Researcher: How does a small protein grip a site where arginines and histidines mingle with exposed hydrophobic side chains, mostly on loops? The target is a bacterial phosphoesterase: MSDASLVIGLISDTHGQVRADVHRALGGVAFILHAGDVCGDEVLMELDLIAPTIAVRGNCDDPDHPRLVRAIERVERGVRIHVSHGHELGVPTVDRLLAAYDADVIVYGHTHRPLFARAGARLVVNPGAAGPRRFDIVPSVARLTIGAGGAVDVELVELSA

The starting binder is a 90-residue helical miniprotein: QFTEDEKEIIYYVMDELFDLYEPQLESETQKERLDKAANWILNTVLRGGGSKEAVKAFIEGFRSVLESAGLDPDDEEIWALFEKLIKELQ

Structure prediction before any mutation:
């Protein structure tokens, strides 16, 4: 592929809902990584309309669902990406995620709170919850950009609808 | 002030509590009232930051809210989440 940036959609905790604004927020991404608690086939079908979608299983998901995996491990432009829901660690704190997974970018969900934390060159990302609003947290997704030299940037995109 | 990891612990417990209590509510009015009370308690604790007294106030406030909604504030699964909160924040 060209020297253009690779943009990956990050979404989590949809809980059966794809907000209309997700189509805008993840428009133009190369593919989507879903960090779990998908909670329905219709979510995957809707996200597939935006871009090819790969999803992990969360605690609300059918354990036998054929499209959901326990974790995603990918390498993109030399950047190692791990995706899991986080519930497998009990409480998925940044320290526990960094200790559990040997990746350059660790994507998780479960807590519904958007979080971007750097530990040296490593990045821990929770894109927030994209589904029904819980408490005072604005629903969100994230866009992960990997530049030609493997430079990693992440942008939170809040959802209005 | 709570650290980012301490906040993750609080939000984790809140989401687990939500999963336990929300299906037991019978009306949208009851859901709305409980959500508002829980959100107020959460925001108050997060703004108050860091202390064992703030955590205790959170637990007692939440138990009171559950009881007023007709739920069992001494439910074993709910109590286990309060104990996890205390343990993880120490």
């Amino acid at each position: 592929m060209s020297d253009a940036s690779l943009v990956i959609g990050l979404i989590s905790d949809t809980h059966g809902q794809v907000r209309a604004d997700v189509h805008r927020a993840l428009g133009g991404v190369a593919f989507i990584l879903h960090a779990g608690d998908v909670c329905g086939d219709e979510v995957l079908m809707e996200l597939d309309l935006i871009a090819p979608t790969i999803a992990v299983r969360g605690n609300c998901d059918d354990p036998d669902h054929p499209r959901l995996v326990r974790a995603i491990e990918r390498v993109e432009r030399g950047v190692r990406i791990h995706v899991s829901h986080g519930h497998e660690l009990g409480v998925p704190t940044v320290d526990r995620l960094l200790a559990a997974y040997d990746a350059d970018v660790i994507v998780y969900g479960h807590t519904h709170r958007p979080l971007f934390a750097r530990a040296g060159a490593r990045l821990v990302v929770n894109p927030g919850a994209a589904g029904p609003r819980r408490f005072d947290i604005v629903p969100s997704v994230a866009r992960l950009t990997i530049g030609a030299g493997g430079a990693v940037d992440v942008e939170l995109v809040e959802l209005s609808a | 002030q709570f650290t980012e990891d301490e906040k993750e612990i609080i939000y984790y417990v809140m989401d687990e509590l939500f999963d336990l209590y929300e299906p037991q509510l019978e009306s949208e009015t009851q859901k709305e009232r409980l959500d508002k009370a829980a959100n107020w308690i959460l925001n108050t604790v997060l703004r108050g930051g860091g202390s064992k007294e703030a955590v205790k106030a959170f637990i007692e406030g939440f138990r009171s809210v559950l009881e007023s909604a007709g739920l069992d504030p001494d439910d074993e699964e709910i109590w286990a989440l309060f104990e996890k909160l205390i343990k993880e924040l120490q």

Modeller: It must cover the greasy groups while replacing the hydrogen bonds that polar groups make with water. The structures and binding effects here, however plausible, are computed rather than measured. Edits are always to the binder, and residues from Gly90 upward are the target's. Each candidate is compared with its parent, the best design so far.

Researcher: Phe18 lies against Arg134 and Phe135, Ala38 against Phe135, and Asn39 touches Phe135 and hydrogen-bonds to Asp136's backbone. Is Phe18Trp + Ala38His + Asn39Gln a downgrade?

Modeller: Yes, a predicted downgrade. Trp18 and His38 keep the same neighbours, but Gln39 loses its hold. Extra bulk may fit poorly around Phe135.

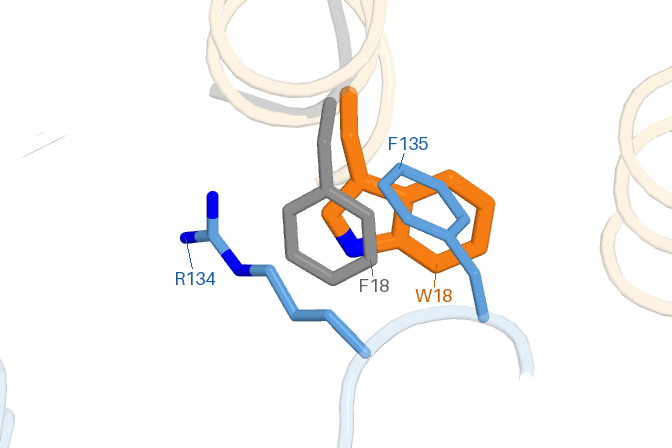
Phe18Trp beside target Arg134 and Phe135, with the old side chain gray, the new orange and target residues blue. Throughout, dashed lines are the polar contacts of just the one model drawn; only those that persist from model to model count as bonds in the text.

Researcher: Glu16 hydrogen-bonds to His110, Asp19 salt-bridges Arg134, and Asn43 grazes Asp136. Does Glu16Tyr + Asp19Gly + Asn43Lys impair binding?

Modeller: Yes, predicted binding is severely impaired, and no reliable arrangement emerges. Glycine removes a charge partner for Arg134 and may loosen the binder's first helix.

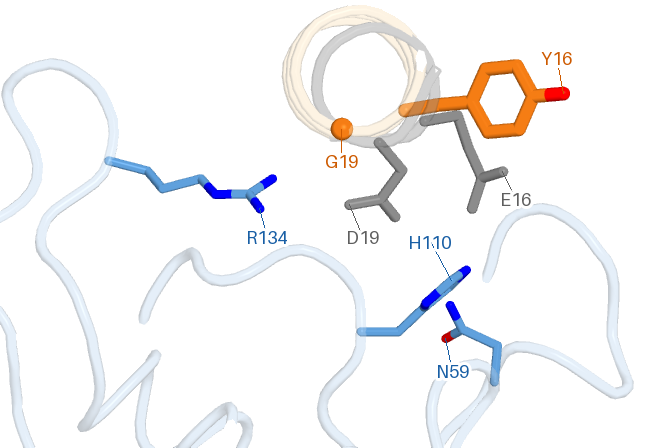
Asp19Gly and Glu16Tyr with target Asn59, His110 and Arg134.

Researcher: Glu4 pairs with Arg113, Asp5 hydrogen-bonds to Val94's backbone, and Tyr12 covers Gly90, Val91 and His110. Would Glu4Asn + Asp5Asn + Tyr12Val outcompete the parent?

Modeller: No, it is expected to lose badly, and its placement is uncertain. Valine probably cannot cover what the ring does, though the lost charges could also matter.

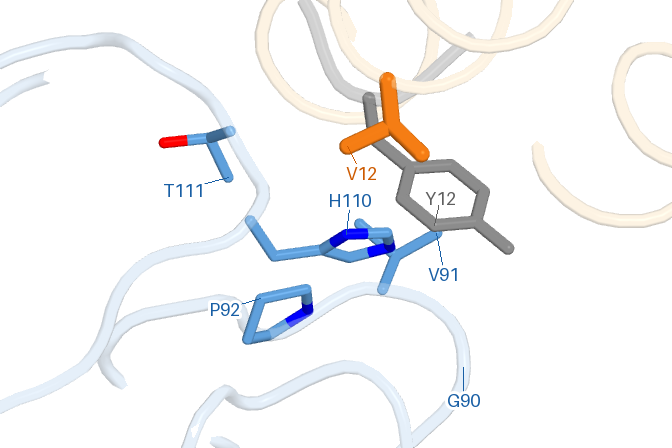
Tyr12Val near target Gly90, Val91 and His110.

Researcher: Along from Glu4 and Asp5, Tyr11 rests on Arg113 and Ile137. Would ordering Glu4Trp + Asp5Leu + Tyr11Trp give me a better binder?

Modeller: No, a far worse one in prediction, without a dependable docking position. Hydrophobic replacements may leave Arg113 and Val94's backbone short of polar partners.

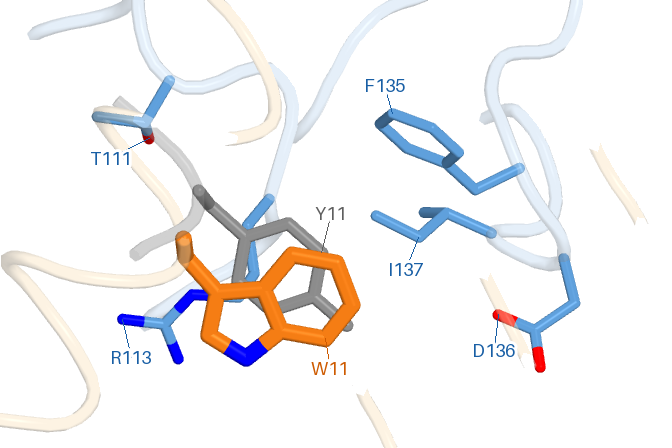
Tyr11Trp near target Arg113, Phe135 and Ile137.

Researcher: Lys7 brushes Arg113, while Glu8 salt-bridges it and hydrogen-bonds to Tyr108 and Thr111. Glu88 pairs with Arg96. Is Lys7Pro + Glu8Gln + Glu88Asp stronger or weaker?

Modeller: Much weaker, as modelled, with no trustworthy contacts to read. Proline likely disrupts the first helix, and glutamine lacks the charge that complements Arg113.

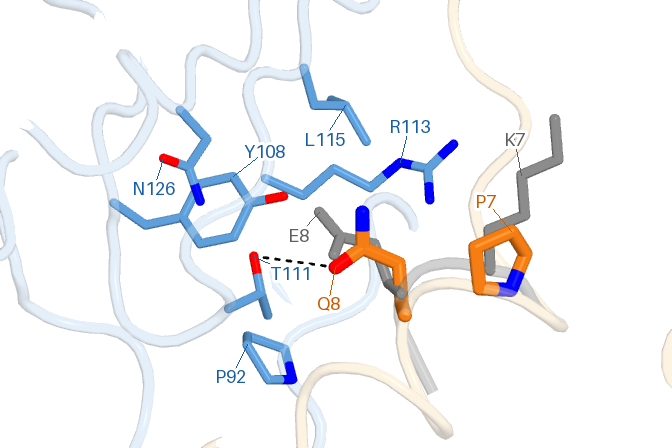
Glu8Gln and Lys7Pro near target Tyr108, Thr111 and Arg113.

Researcher: Asp19 pairs with Arg134, and Tyr21 skims Phe135. Does Asp19Ile + Tyr21Asp make a better binder?

Modeller: No, a far worse one by prediction, with uncertain geometry. Isoleucine cannot form the salt bridge, and aspartate may be unwelcome in an aromatic ring's place.

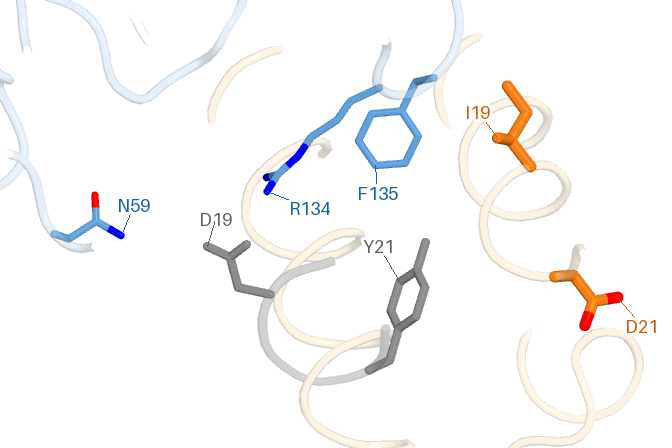
Tyr21Asp and Asp19Ile, overlaid on the parent's pose, with target Asn59, Arg134 and Phe135.

Researcher: Asp19 has that salt bridge, and Glu88 meets both Val91 and Arg96. Should Asp19Glu + Glu88Ile count as a downgrade?

Modeller: Yes, a large predicted one. Glu19 retains the bridge, but Ile88 loses Arg96 and hardly reaches Val91, making position 88 the likelier cause.

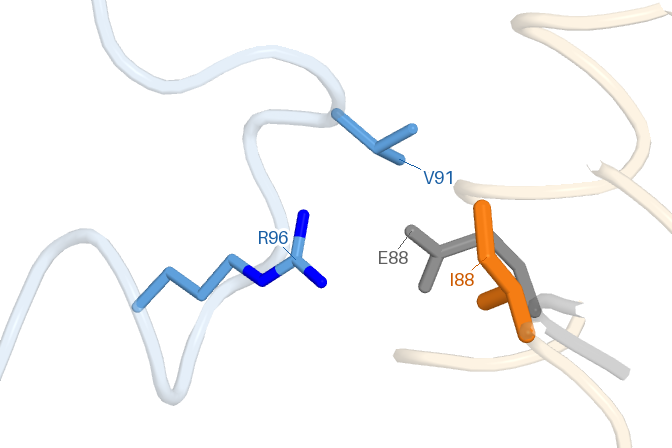
Glu88Ile with target Val91 and Arg96.

Researcher: Asp5 sits on Thr93 near the like-charged Asp95, and Asp15 touches His112 and salt-bridges Arg134. Does Asp5Asn + Asp15Asn impair binding?

Modeller: No, predicted binding is about the same, so the parent stays. Asn5 hydrogen-bonds to Asp95, and Asn15 to His112, Arg134 and Thr111's backbone, perhaps offsetting the lost salt bridge.

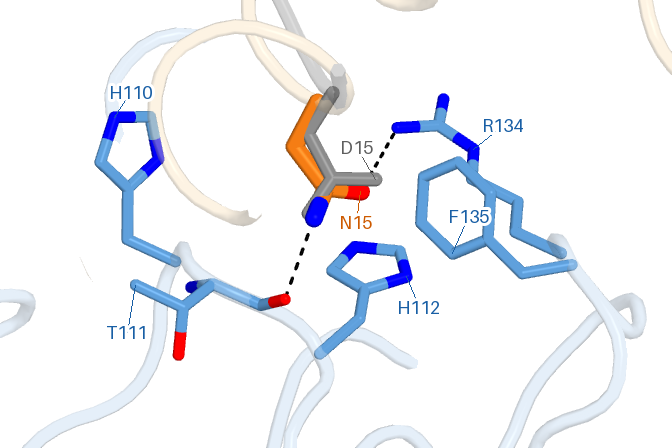
Asp15Asn near target Thr111, His112 and Arg134.

Researcher: Tyr12 covers Gly90, Val91 and His110, while Phe18 and Asp19 meet Arg134. Would Tyr12Phe + Phe18Leu + Asp19Ser outcompete the parent?

Modeller: No, it is predicted to lose. Leu18 keeps its neighbours, but Phe12 leaves Gly90 and Ser19 only grazes Arg134. Binder Glu22 takes up a bridge to Arg134, possibly softening the loss.

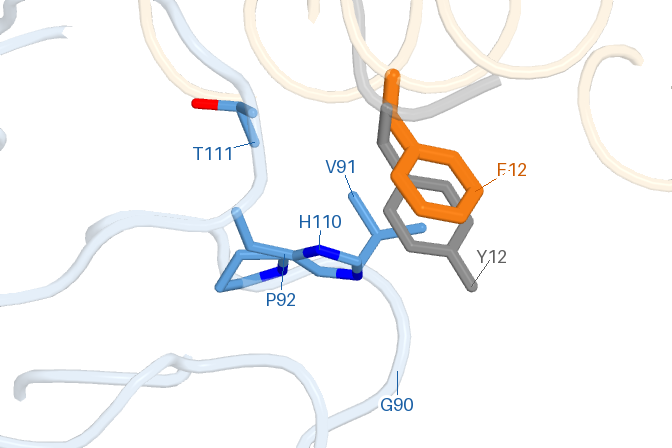
Tyr12Phe near target Gly90, Val91 and His110.

Researcher: Ile9 rests on Val91 and Thr93, Tyr11 on Arg113 and Ile137, and Phe18 on Arg134 and Phe135. Would ordering Ile9Trp + Tyr11Ser + Phe18Met get me something better?

Modeller: No, it is computed to be far worse and cannot be placed reliably. Tryptophan may crowd Val91, while the other edits remove flat packing surfaces.

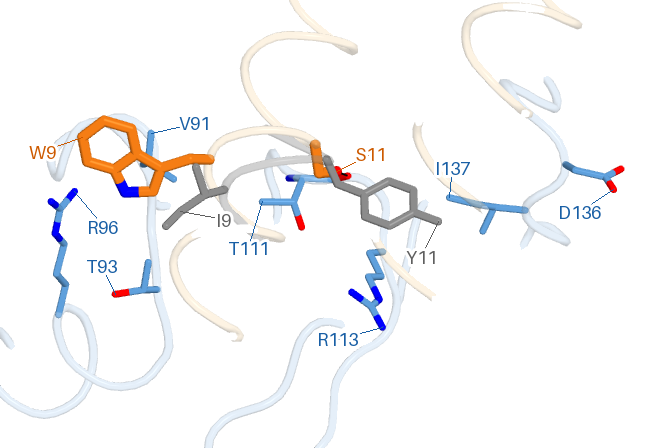
Ile9Trp and Tyr11Ser near target Val91, Thr93, Arg113 and Ile137.

Researcher: Asp15 and Phe18 both engage Arg134, and Glu88 reaches Arg96. Would you call Asp15Glu + Phe18Leu + Glu88Asp stronger or weaker?

Modeller: Far weaker in prediction, with no settled binding mode. Charges are unchanged, so side-chain reach and shape probably matter.

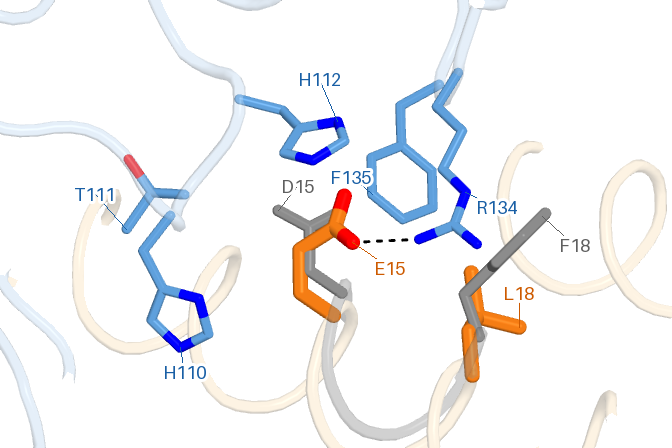
Asp15Glu and Phe18Leu near target His112, Arg134 and Phe135.

Researcher: Asp5 hydrogen-bonds to the backbone of Val94, and Asn39 to that of Asp136. Does Asp5Asn + Asn39Gly make a better binder?

Modeller: No, it is predicted to be much the same, and the parent stays. Asn5 adds a hydrogen bond to Asp95, while Gly39 loses Asp136. Gain and loss may cancel.

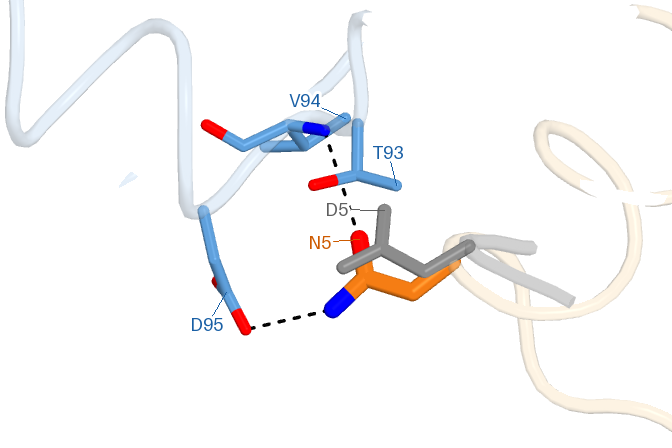
Asp5Asn with target Thr93, Val94 and Asp95.

Researcher: Asp5 still faces Asp95, and Glu16 hydrogen-bonds to His110. Is Asp5Asn + Glu16Lys a downgrade?

Modeller: No, a predicted upgrade, and both edits carry forward. Asn5 rests on Thr93, and Lys16 bonds to His110's backbone despite nearby positive Arg134. Glu4 loses Arg113, but Tyr12 gains Pro92. Relieving repulsion at Asp95 may help, although earlier Asn5 candidates bring no gain, suggesting Lys16 or the combination matters.

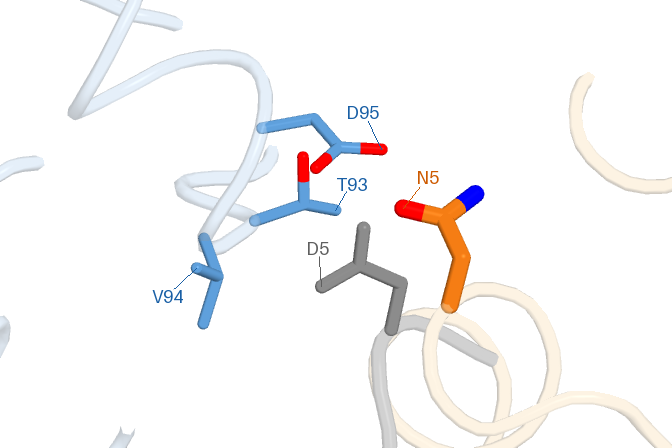
Asp5Asn beside target Thr93, Val94 and Asp95.

Researcher: Now Glu4 has no steady partner, Asp15 meets His112 and salt-bridges Arg134, and Asn39 bonds to Asp136. Does Glu4Asp + Asp15Asn + Asn39Gly impair binding?

Modeller: No, it improves predicted binding and becomes the parent. Asp4 salt-bridges Arg113 and touches Leu115, Asn15 bonds to Arg134 and Thr111's backbone, and Gly39 makes little contact. An amide both donates and accepts hydrogen bonds, which may suit position 15, but no edit is isolated.

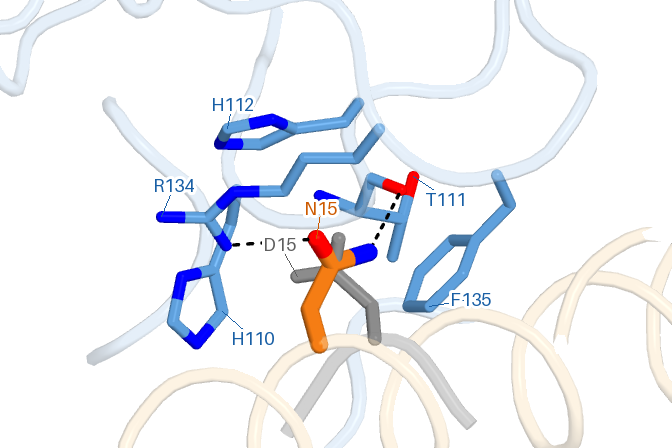
Asp15Asn beside target Thr111, His112 and Arg134.

Researcher: Ile9, Tyr12 and Glu88 surround Val91, also touching Thr93, His110 and Arg96 respectively. Would Ile9Tyr + Tyr12Phe + Glu88Gln outcompete the parent?

Modeller: No, it is expected to lose heavily. Phe12 keeps its contacts, but Tyr9 loses Thr93 and Gln88 disengages. The missing Arg96 salt bridge plausibly contributes.

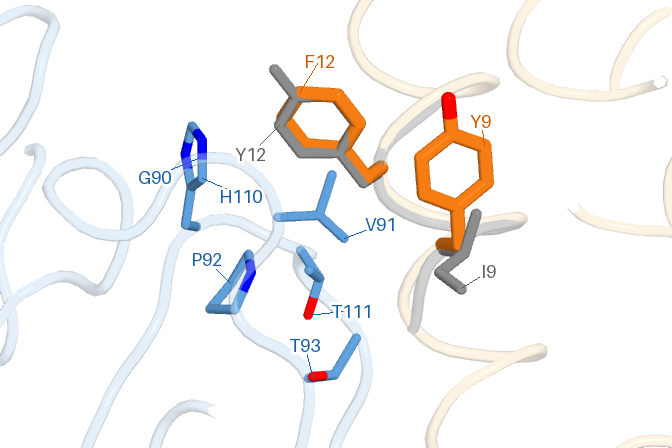
Tyr12Phe and Ile9Tyr near target Val91, Thr93 and His110.

Researcher: Met14 touches Phe135, Asp35 lies against Arg134 and bonds to Phe135's backbone, and Lys56 has no steady target contact. Would ordering Met14Ala + Asp35Asn + Lys56Ala give me a better binder?

Modeller: Yes, a better one by prediction, and all three edits are kept. Asn35 adds a bond to Arg133's backbone. Ala14 still touches Phe135, now joined by binder Leu42 and Phe62, so the smaller residue may let that ring settle deeper. Ala56 stays off the interface, and Asp4 loses its salt bridge.

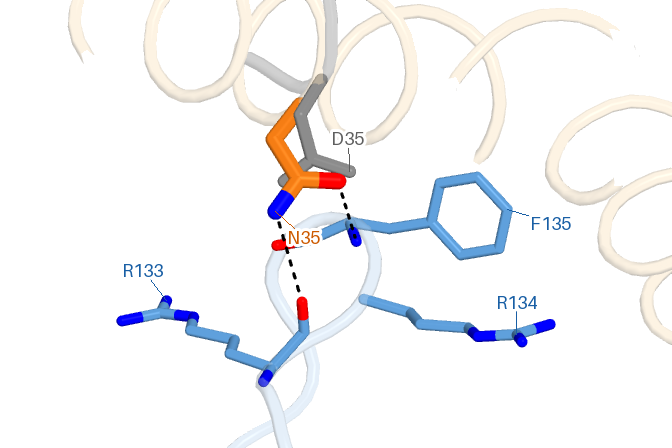
Asp35Asn with target Arg133, Arg134 and Phe135.

Researcher: Glu8 links Tyr108, Thr111 and Arg113, and Asn15 bonds to Thr111's backbone and Arg134. Is Glu8Pro + Asn15Asp stronger or weaker?

Modeller: Much weaker, as computed, with no credible placement. Earlier parents tolerate Asp15, so I suspect proline, which removes Glu8's polar network and can break the helix.

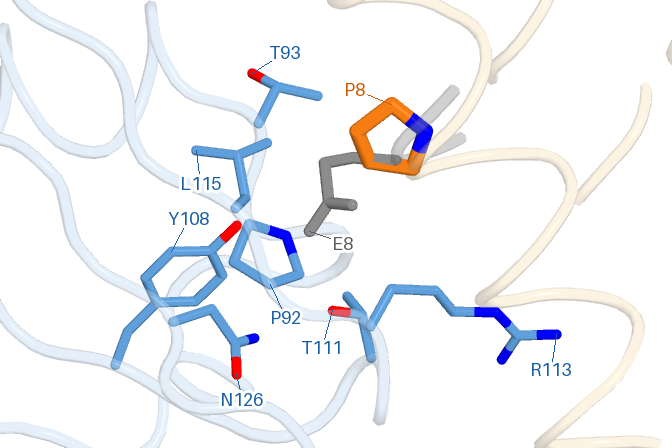
Glu8Pro near target Tyr108, Thr111 and Arg113.

Researcher: Lys16 now only brushes His110, and Leu42 lies against Phe135. Does Lys16Arg + Leu42Tyr make a better binder?

Modeller: No, it is predicted to be far worse. Arg16 finds no steady partner, Tyr42 merely grazes Asp136, Phe62 loses Phe135, and Asn35 loses its bond to Arg133. Tyrosine may overfill the space that receives Phe135.

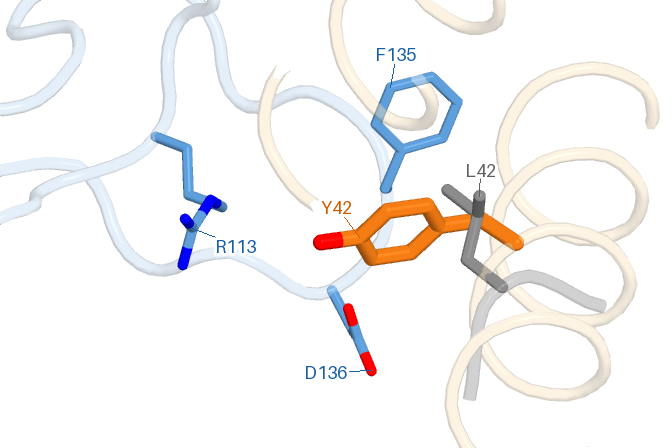
Leu42Tyr with target Arg113, Phe135 and Asp136.

Researcher: Which design comes out best overall?

Modeller: Glu4Asp + Asp5Asn + Met14Ala + Asp15Asn + Glu16Lys + Asp35Asn + Asn39Gly + Lys56Ala is predicted to be far better than the start, with a confidently modelled interface. Its sequence is: QFTDNEKEIIYYVANKLFDLYEPQLESETQKERLNKAAGWILNTVLRGGGSKEAVAAFIEGFRSVLESAGLDPDDEEIWALFEKLIKELQ

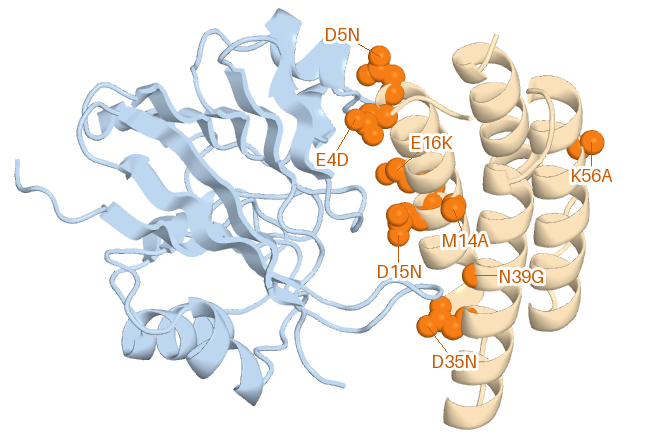
The final complex, with the target pale blue, the binder pale orange and side chains that differ from the start as orange spheres.

Researcher: What does this target want from a binder?

Modeller: The edits come in groups, so individual roles are inferred. The predictions favor acids facing the target's arginines: Glu8 at Arg113, where it also bonds to Tyr108 and Thr111, Asp19 at Arg134, and Glu88 at Arg96. Where positions 5, 15 and 35 meet target backbone, they favor neutral asparagine.

For packing, they favor Ile9 and Tyr12 over Val91, Tyr11 against Arg113 and Ile137, and a hydrophobic cradle for Phe135, with small Ala14 and Ala38 beside Phe18, Leu42 and Phe62. They argue against crowding that cradle, putting proline in the first helix, stripping that helix's interface rings, or shortening or neutralizing Glu88.